Client: How does a nanobody hold on to a surface where greasy side chains lie among charged and polar ones? The target is large ribosomal subunit protein bL21 from Bacteroidota, possibly just one domain of it.

Target sequence: MYVIVEIAGFQYKVYQDRFVYIPRLKQKEGENVTFNRVLLLERSGDVTIGTPFIKKIQVIGKVLSHIKSDKIIVFKKKRRKGYQIKQGHRQKLTKLKIISINME

Starting nanobody: EVQLVESGGGLVQPGGSLRLSCTASGMTSSDYIGGWYRQAPGNQRELAATIWGPRTTKYADSVKGRFTISRDKNTVYLQMNSLKPEDTAVYYCHLALIAEGGPGGSYWGQGTQVTVSS

Consultant: It has to cover the hydrophobic groups without stranding the polar ones. The site is mostly strands, carrying the target's Ile4, Leu39, Leu40, Val47 and Ile49 along with Glu6, Gln11, Lys13 and several aromatics. Every structure and outcome here is a computer prediction of binding, not a measurement. Numbering runs sequentially along each chain, without an antibody scheme.

Client: Take the starting nanobody as the template, meaning the best design so far. What about T50S/T57S/G104S, in CDR2 and CDR3?

Consultant: That is expected to hurt badly. In the template, the binder's Thr50 rests against target Ile49, while Thr57 only grazes Ile49 and Gly104 grazes Phe10. The variant has no reliable docking position, so its contacts can't be read, and no single swap can be blamed.

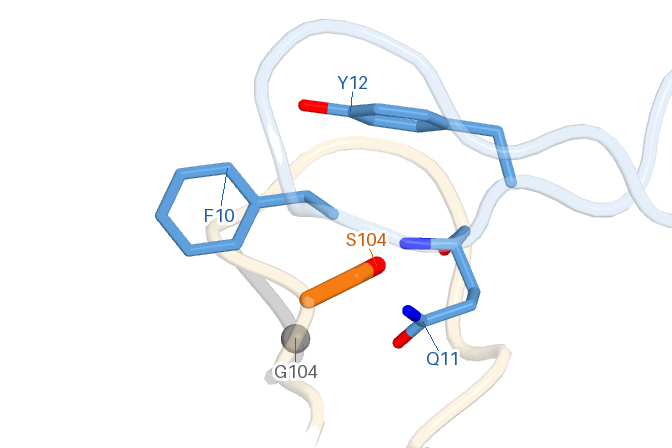
G104S, overlaid on the template's pose near target Phe10, Gln11 and Tyr12, with the old side chain gray, the new one orange and the target's residues blue. Each close-up shows one of several predicted models, with close polar atoms joined by dashes; only those that persist from model to model count as bonds in the text.

Client: And W52L alone, in CDR2?

Consultant: It is expected to hurt a great deal, leaving no convincing pose. The binder's Trp52 lies against target Ile4, Lys13 and Leu40 and hydrogen-bonds to Tyr2. Leucine is hydrophobic too, but presumably cannot replace a broad ring with a polar group.

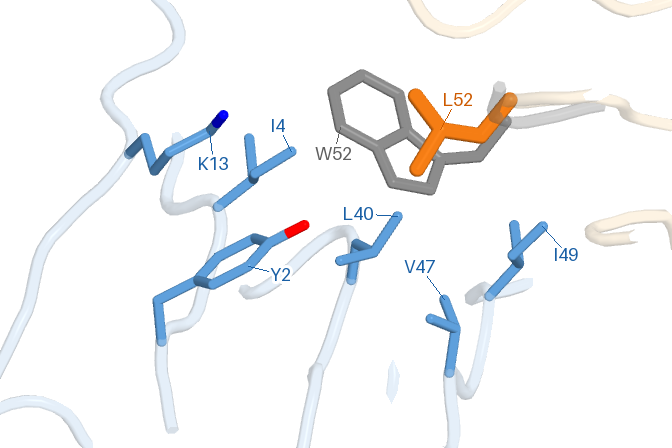
W52L among target Tyr2, Ile4, Lys13 and Leu40.

Client: What does D31I/I33M/S106D do, in CDR1 and CDR3?

Consultant: Expect it to hurt severely. The binder's Ile33 sits on target Ile4 and Leu39, Asp31 brushes Lys13, and Ser106 brushes Gly9 and Gln11. The variant removes an acid near a lysine, adds another elsewhere and loosens a branched side chain into a flexible one. It can't be placed with confidence, and these effects can't be separated.

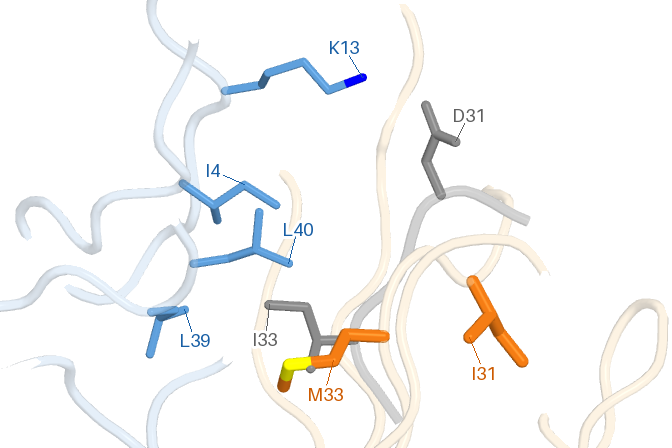
I33M and D31I, overlaid on the template's pose beside target Ile4, Lys13, Leu39 and Leu40.

Client: How about T50I/T56I/T57A, all in CDR2?

Consultant: Little difference is expected, so the template stays. The binder's Ile50 meets target Ile49, and Ile56 meets Val47 and Ile49, just as the threonines do. Ala57 gives up a marginal touch on Ile49. The added hydrophobic bulk finds no new partner.

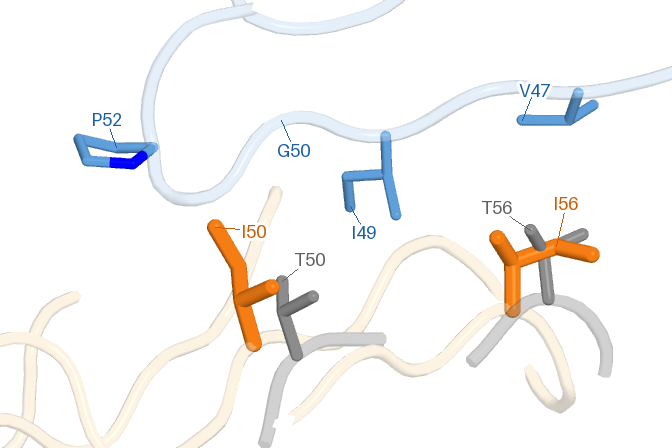
T56I and T50I facing target Val47 and Ile49.

Client: And I98L, in CDR3?

Consultant: This is expected to hurt. The binder's Ile98 nestles against target Ile4 and Lys13, whereas the leucine variant has no dependable pose. The two are isomers, so shape is the likely issue: isoleucine branches right next to the backbone, leucine a carbon further out.

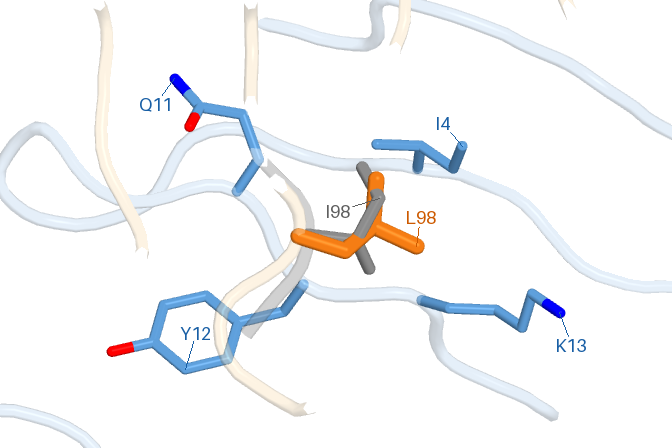
I98L near target Ile4, Gln11 and Lys13.

Client: What about A96R, in the same loop?

Consultant: That is expected to help, and it becomes the template. The binder's Ala96 reaches only target Gln11. Arginine keeps that contact, extends to Leu39 and forms a salt bridge with Glu6. Its hydrocarbon stem and charged tip seem well matched to a spot where a leucine and an acid are neighbours.

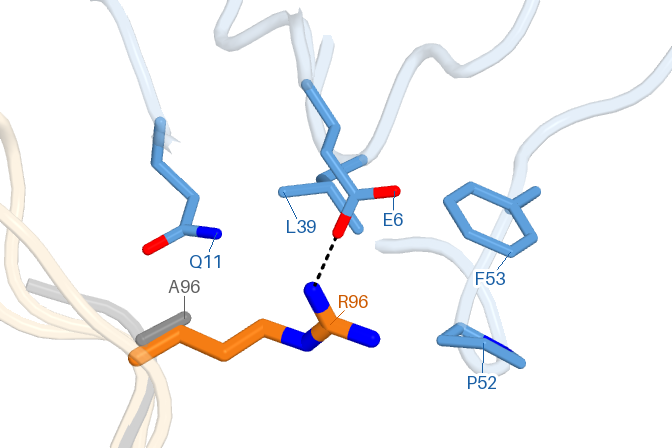
A96R with target Glu6, Gln11 and Leu39.

Client: With Arg96 in place, what does G104V do in CDR3?

Consultant: It is expected to hurt. The binder's Gly104 skims target Phe10, and valine does no more. The contacts don't explain the loss, though the loop may need a backbone shape that glycine adopts more easily.

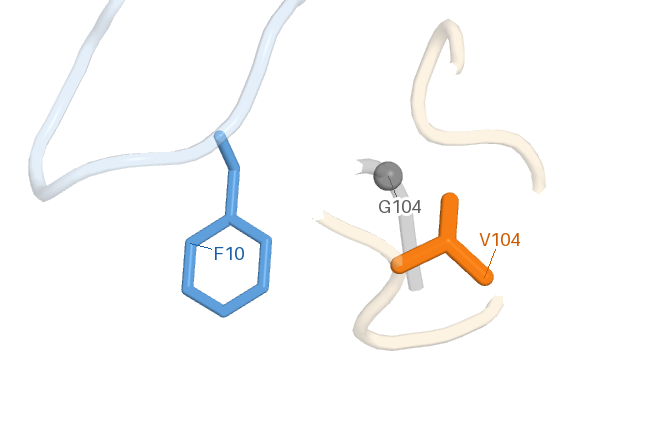
G104V beside target Phe10.

Client: And T50V, back in CDR2?

Consultant: It is expected neither to help nor to hurt, and isn't kept. Valine replaces threonine's hydroxyl with a methyl and leans on target Ile49 in the same way, which suggests the hydroxyl contributes little.

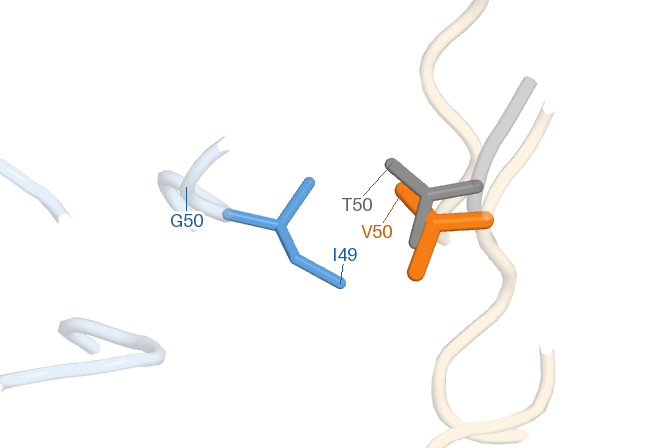
T50V next to target Ile49 and Gly50.

Client: What about G104L?

Consultant: Leucine there is expected to hurt. It makes only glancing contact with target Phe10 and Gln11, and although the binder's Pro103 settles against Phe10, that doesn't compensate. As with valine, the cost may lie in crowding or straining the loop.

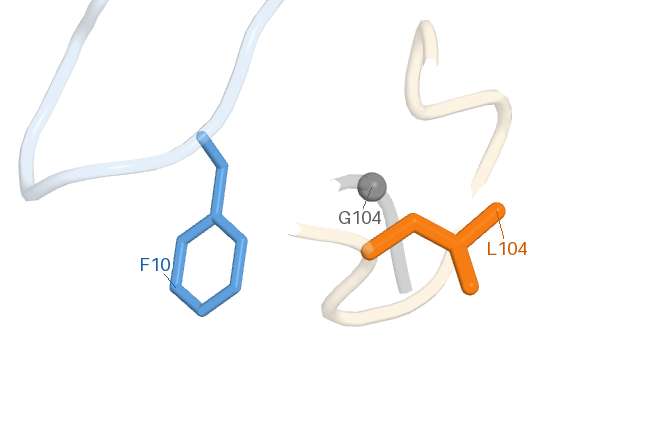
G104L beside target Phe10.

Client: How does W52Y fare?

Consultant: It is expected to help, and joins Arg96 in the template. The binder's Tyr52 keeps tryptophan's contacts with target Ile4 and Leu40, and hydrogen-bonds to Lys13 where tryptophan simply lies against it. The binder's Asp31 also gains a salt bridge with Lys13. A smaller ring with a hydroxyl plausibly covers the hydrophobic patch while accommodating the lysine better.

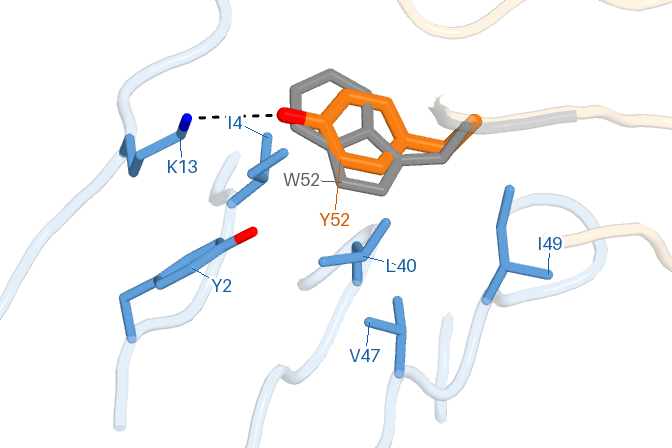
W52Y among target Tyr2, Ile4, Lys13 and Leu40.

Client: What about P54S/I98V/S106A, across CDR2 and CDR3?

Consultant: The expected effect is about neutral, so none is carried forward. Binder position 54 has no lasting target contact as proline or serine, and position 106 only grazes target Gln11 either way. Val98 holds on to Ile4 and Lys13 but loses isoleucine's contact with Gln11. Valine shares isoleucine's early branching, which may be why it is tolerated.

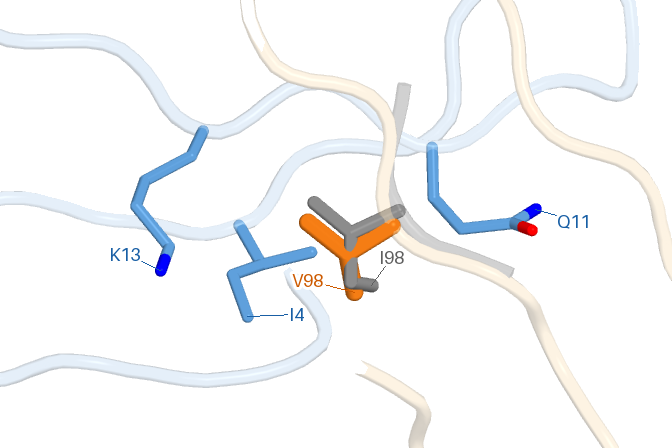
I98V near target Ile4, Gln11 and Lys13.

Client: And P54S/I98V/A99P?

Consultant: This combination is expected to help, and all three swaps enter the template. The binder's Ala99 makes a backbone-to-backbone hydrogen bond with target Gln11 and rests on Tyr12. Pro99, which has no backbone NH, gives both up and just brushes Lys13. Meanwhile the binder's Glu100 gains a salt bridge with Lys13 and a hydrogen bond to Tyr15, and Pro103 moves against Tyr12. Val98 touches Ile4 and Gln11, Ser54 stays clear of the target, and Tyr52 loses its bond to Lys13.

Comparison with the previous variant hints that proline reshapes CDR3 favorably, but A99P isn't isolated, so the credit belongs to the set.

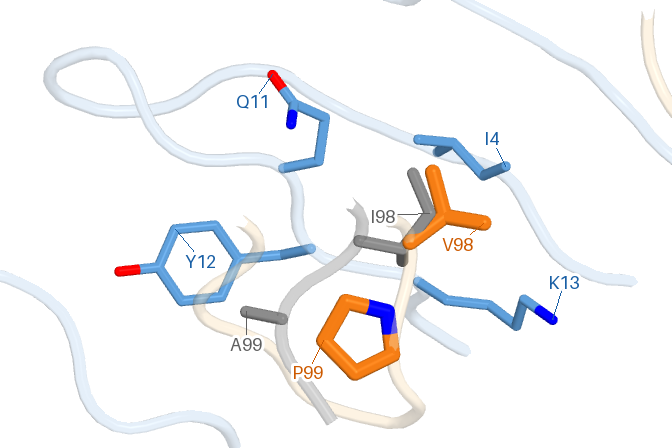
I98V and A99P alongside target Ile4, Gln11, Tyr12 and Lys13.

Client: What happens with P99R?

Consultant: The swap is expected to hurt. The binder's Arg99 gains a backbone hydrogen bond with target Lys13, but Val98 shifts from Gln11 to Lys13 and Glu100 loses its salt bridge to that lysine. Proline's value may therefore lie in positioning its neighbours, and a positive charge near Lys13 could be unwelcome too.

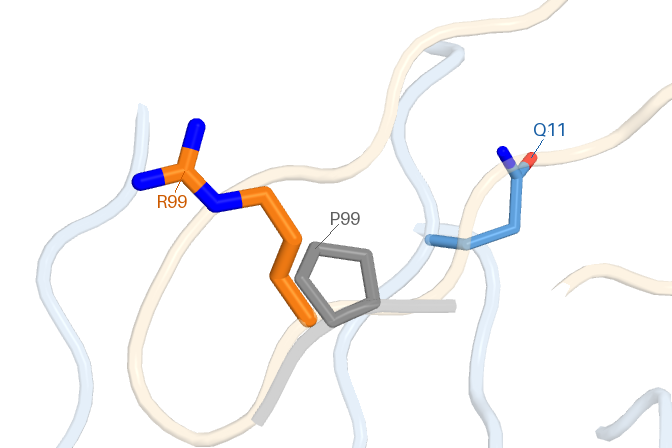
P99R near target Gln11.

Client: And Y52Q?

Consultant: It is expected to hurt heavily, with no trustworthy pose remaining. The binder's Tyr52 covers target Ile4 and Leu40, and glutamine offers hydrogen bonding but little surface for that job. Together with the leucine result, this suggests the position needs an aromatic ring.

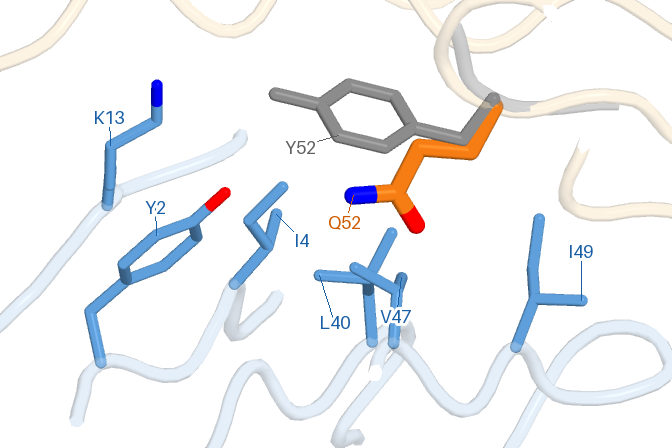
Y52Q, overlaid on the template's pose among target Tyr2, Ile4, Lys13 and Leu40.

Client: What about T50I/T57F/R96T?

Consultant: That set is expected to hurt substantially. The binder's Ile50 still meets target Ile49, while Phe57 finds no stable partner. Thr96 touches Gln11 but lacks arginine's hydrogen bond to it, the Glu6 salt bridge and the Leu39 contact. The binder's Leu97, Val98 and Gly104 also lose their hold on Gln11. New contacts from Ile33 to target Leu40 and from Tyr52 to target Tyr2 don't make up for it. R96T is the natural suspect, though it doesn't come alone.

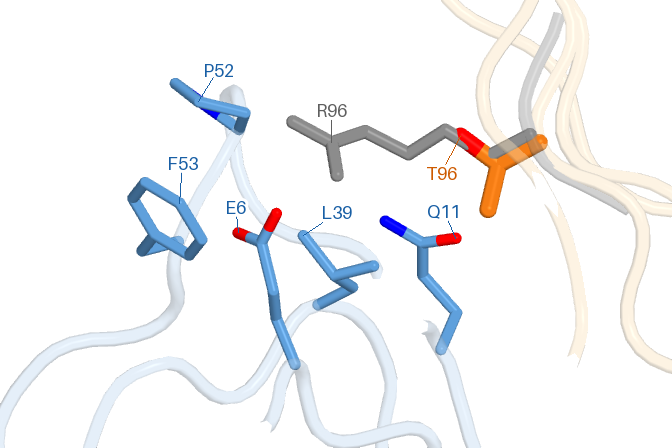
R96T with target Glu6, Gln11 and Leu39.

Client: Then R96L by itself?

Consultant: On its own it is expected to hurt sharply. The binder's Leu96 still lies on target Gln11, but the salt bridge to Glu6, the hydrogen bond to Gln11 and the Leu39 contact all go. The binder's Ile33 slips from Ile4 and Leu39 to Leu40, and Leu97 loses its backbone bond to Gln11. Arginine's reach and charge appear to keep the surrounding interface aligned.

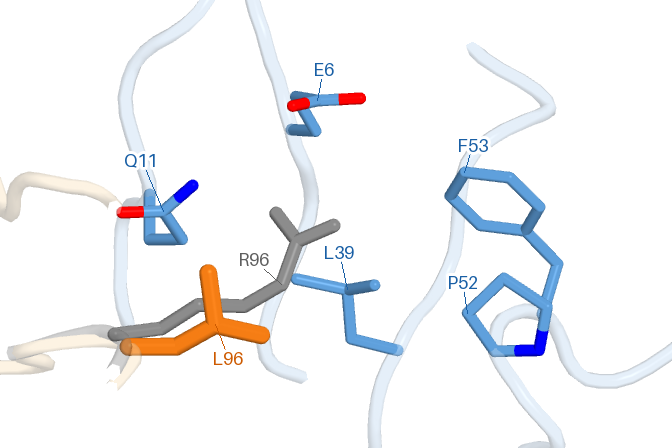
R96L with target Glu6, Gln11 and Leu39.

Client: What does G102L do, further along CDR3?

Consultant: No real change is expected, and the template keeps glycine. The binder's Gly102 lightly touches target Gln11, Tyr12 and Lys13, and leucine only Gln11. There seems to be room for a side chain here, but little for this one to grip.

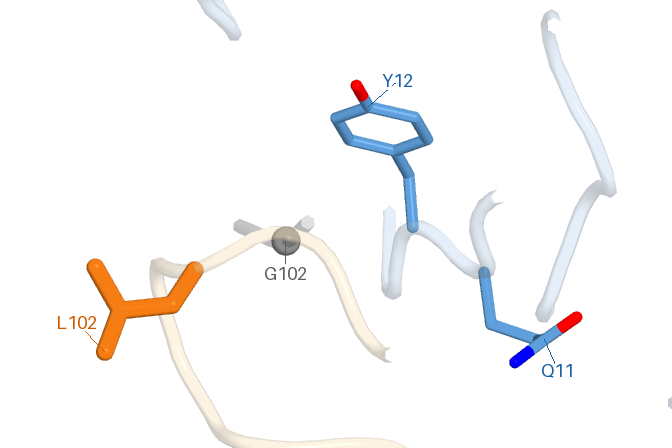
G102L near target Gln11 and Tyr12.

Client: And R96H/V98L/P103I, all within CDR3?

Consultant: Together they are expected to hurt greatly, and no credible pose emerges. In the template, the binder's Arg96 pairs with target Glu6, Val98 sits on Ile4 and Gln11, and Pro103 lies on Phe10 and Tyr12. Histidine is shorter than arginine and mostly uncharged, leucine at 98 is unfavorable in an earlier template, and isoleucine lacks proline's rigidity. Any of them could contribute.

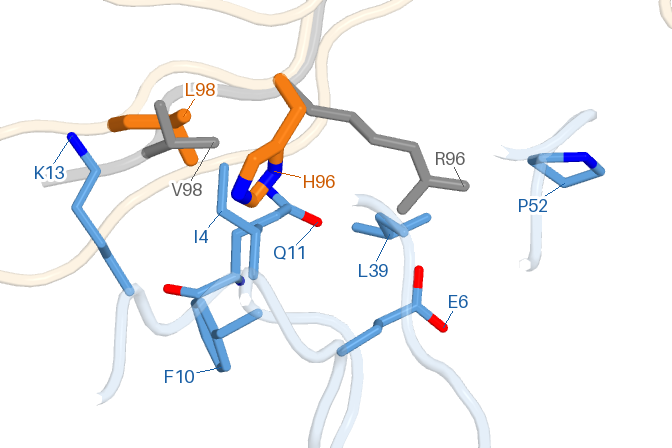
R96H and V98L, overlaid on the template's pose near target Ile4, Glu6, Gln11 and Leu39.

Client: Which design comes out best overall?

Consultant: The one carrying W52Y/P54S/A96R/I98V/A99P. It is predicted to bind far better than the starting nanobody, and its interface is modelled with confidence.

Final sequence: EVQLVESGGGLVQPGGSLRLSCTASGMTSSDYIGGWYRQAPGNQRELAATIYGSRTTKYADSVKGRFTISRDKNTVYLQMNSLKPEDTAVYYCHLRLVPEGGPGGSYWGQGTQVTVSS

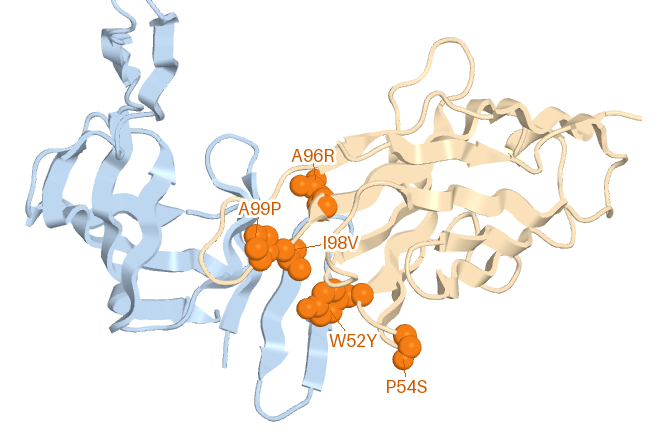
The whole final complex, with the target pale blue, the binder pale orange and the side chains that differ from the start as orange spheres.

Client: So what does this target want from a binder?

Consultant: The predictions favor hydrophobic cover with a partner for each nearby charge. At binder position 96 they favor arginine, reaching past target Gln11 and Leu39 to Glu6. At 52 they favor an aromatic ring over Ile4 and Leu40, tyrosine more than tryptophan, with the binder's Ile33 covering Ile4 and Leu39. Position 98 suits valine or isoleucine, and the binder's acidic Asp31 and Glu100 pair with target Lys13.

CDR3's shape seems to matter as well. The favored loop has Pro99, sets Pro103 against target Phe10 and Tyr12, and makes backbone hydrogen bonds from Leu97, Gly104 and Gly105 to Gln11 and from Gly101 to Lys13. The binder's Leu47, Thr50, Thr56 and Lys58 cover the stretch from target Val47 to Thr51, where extra hydrophobicity at 50 and 56 brings no predicted gain.

The swaps to avoid, on these predictions, are those that remove the ring at 52, trade away Arg96, or put leucine at 98, arginine at 99, or valine or leucine in place of Gly104.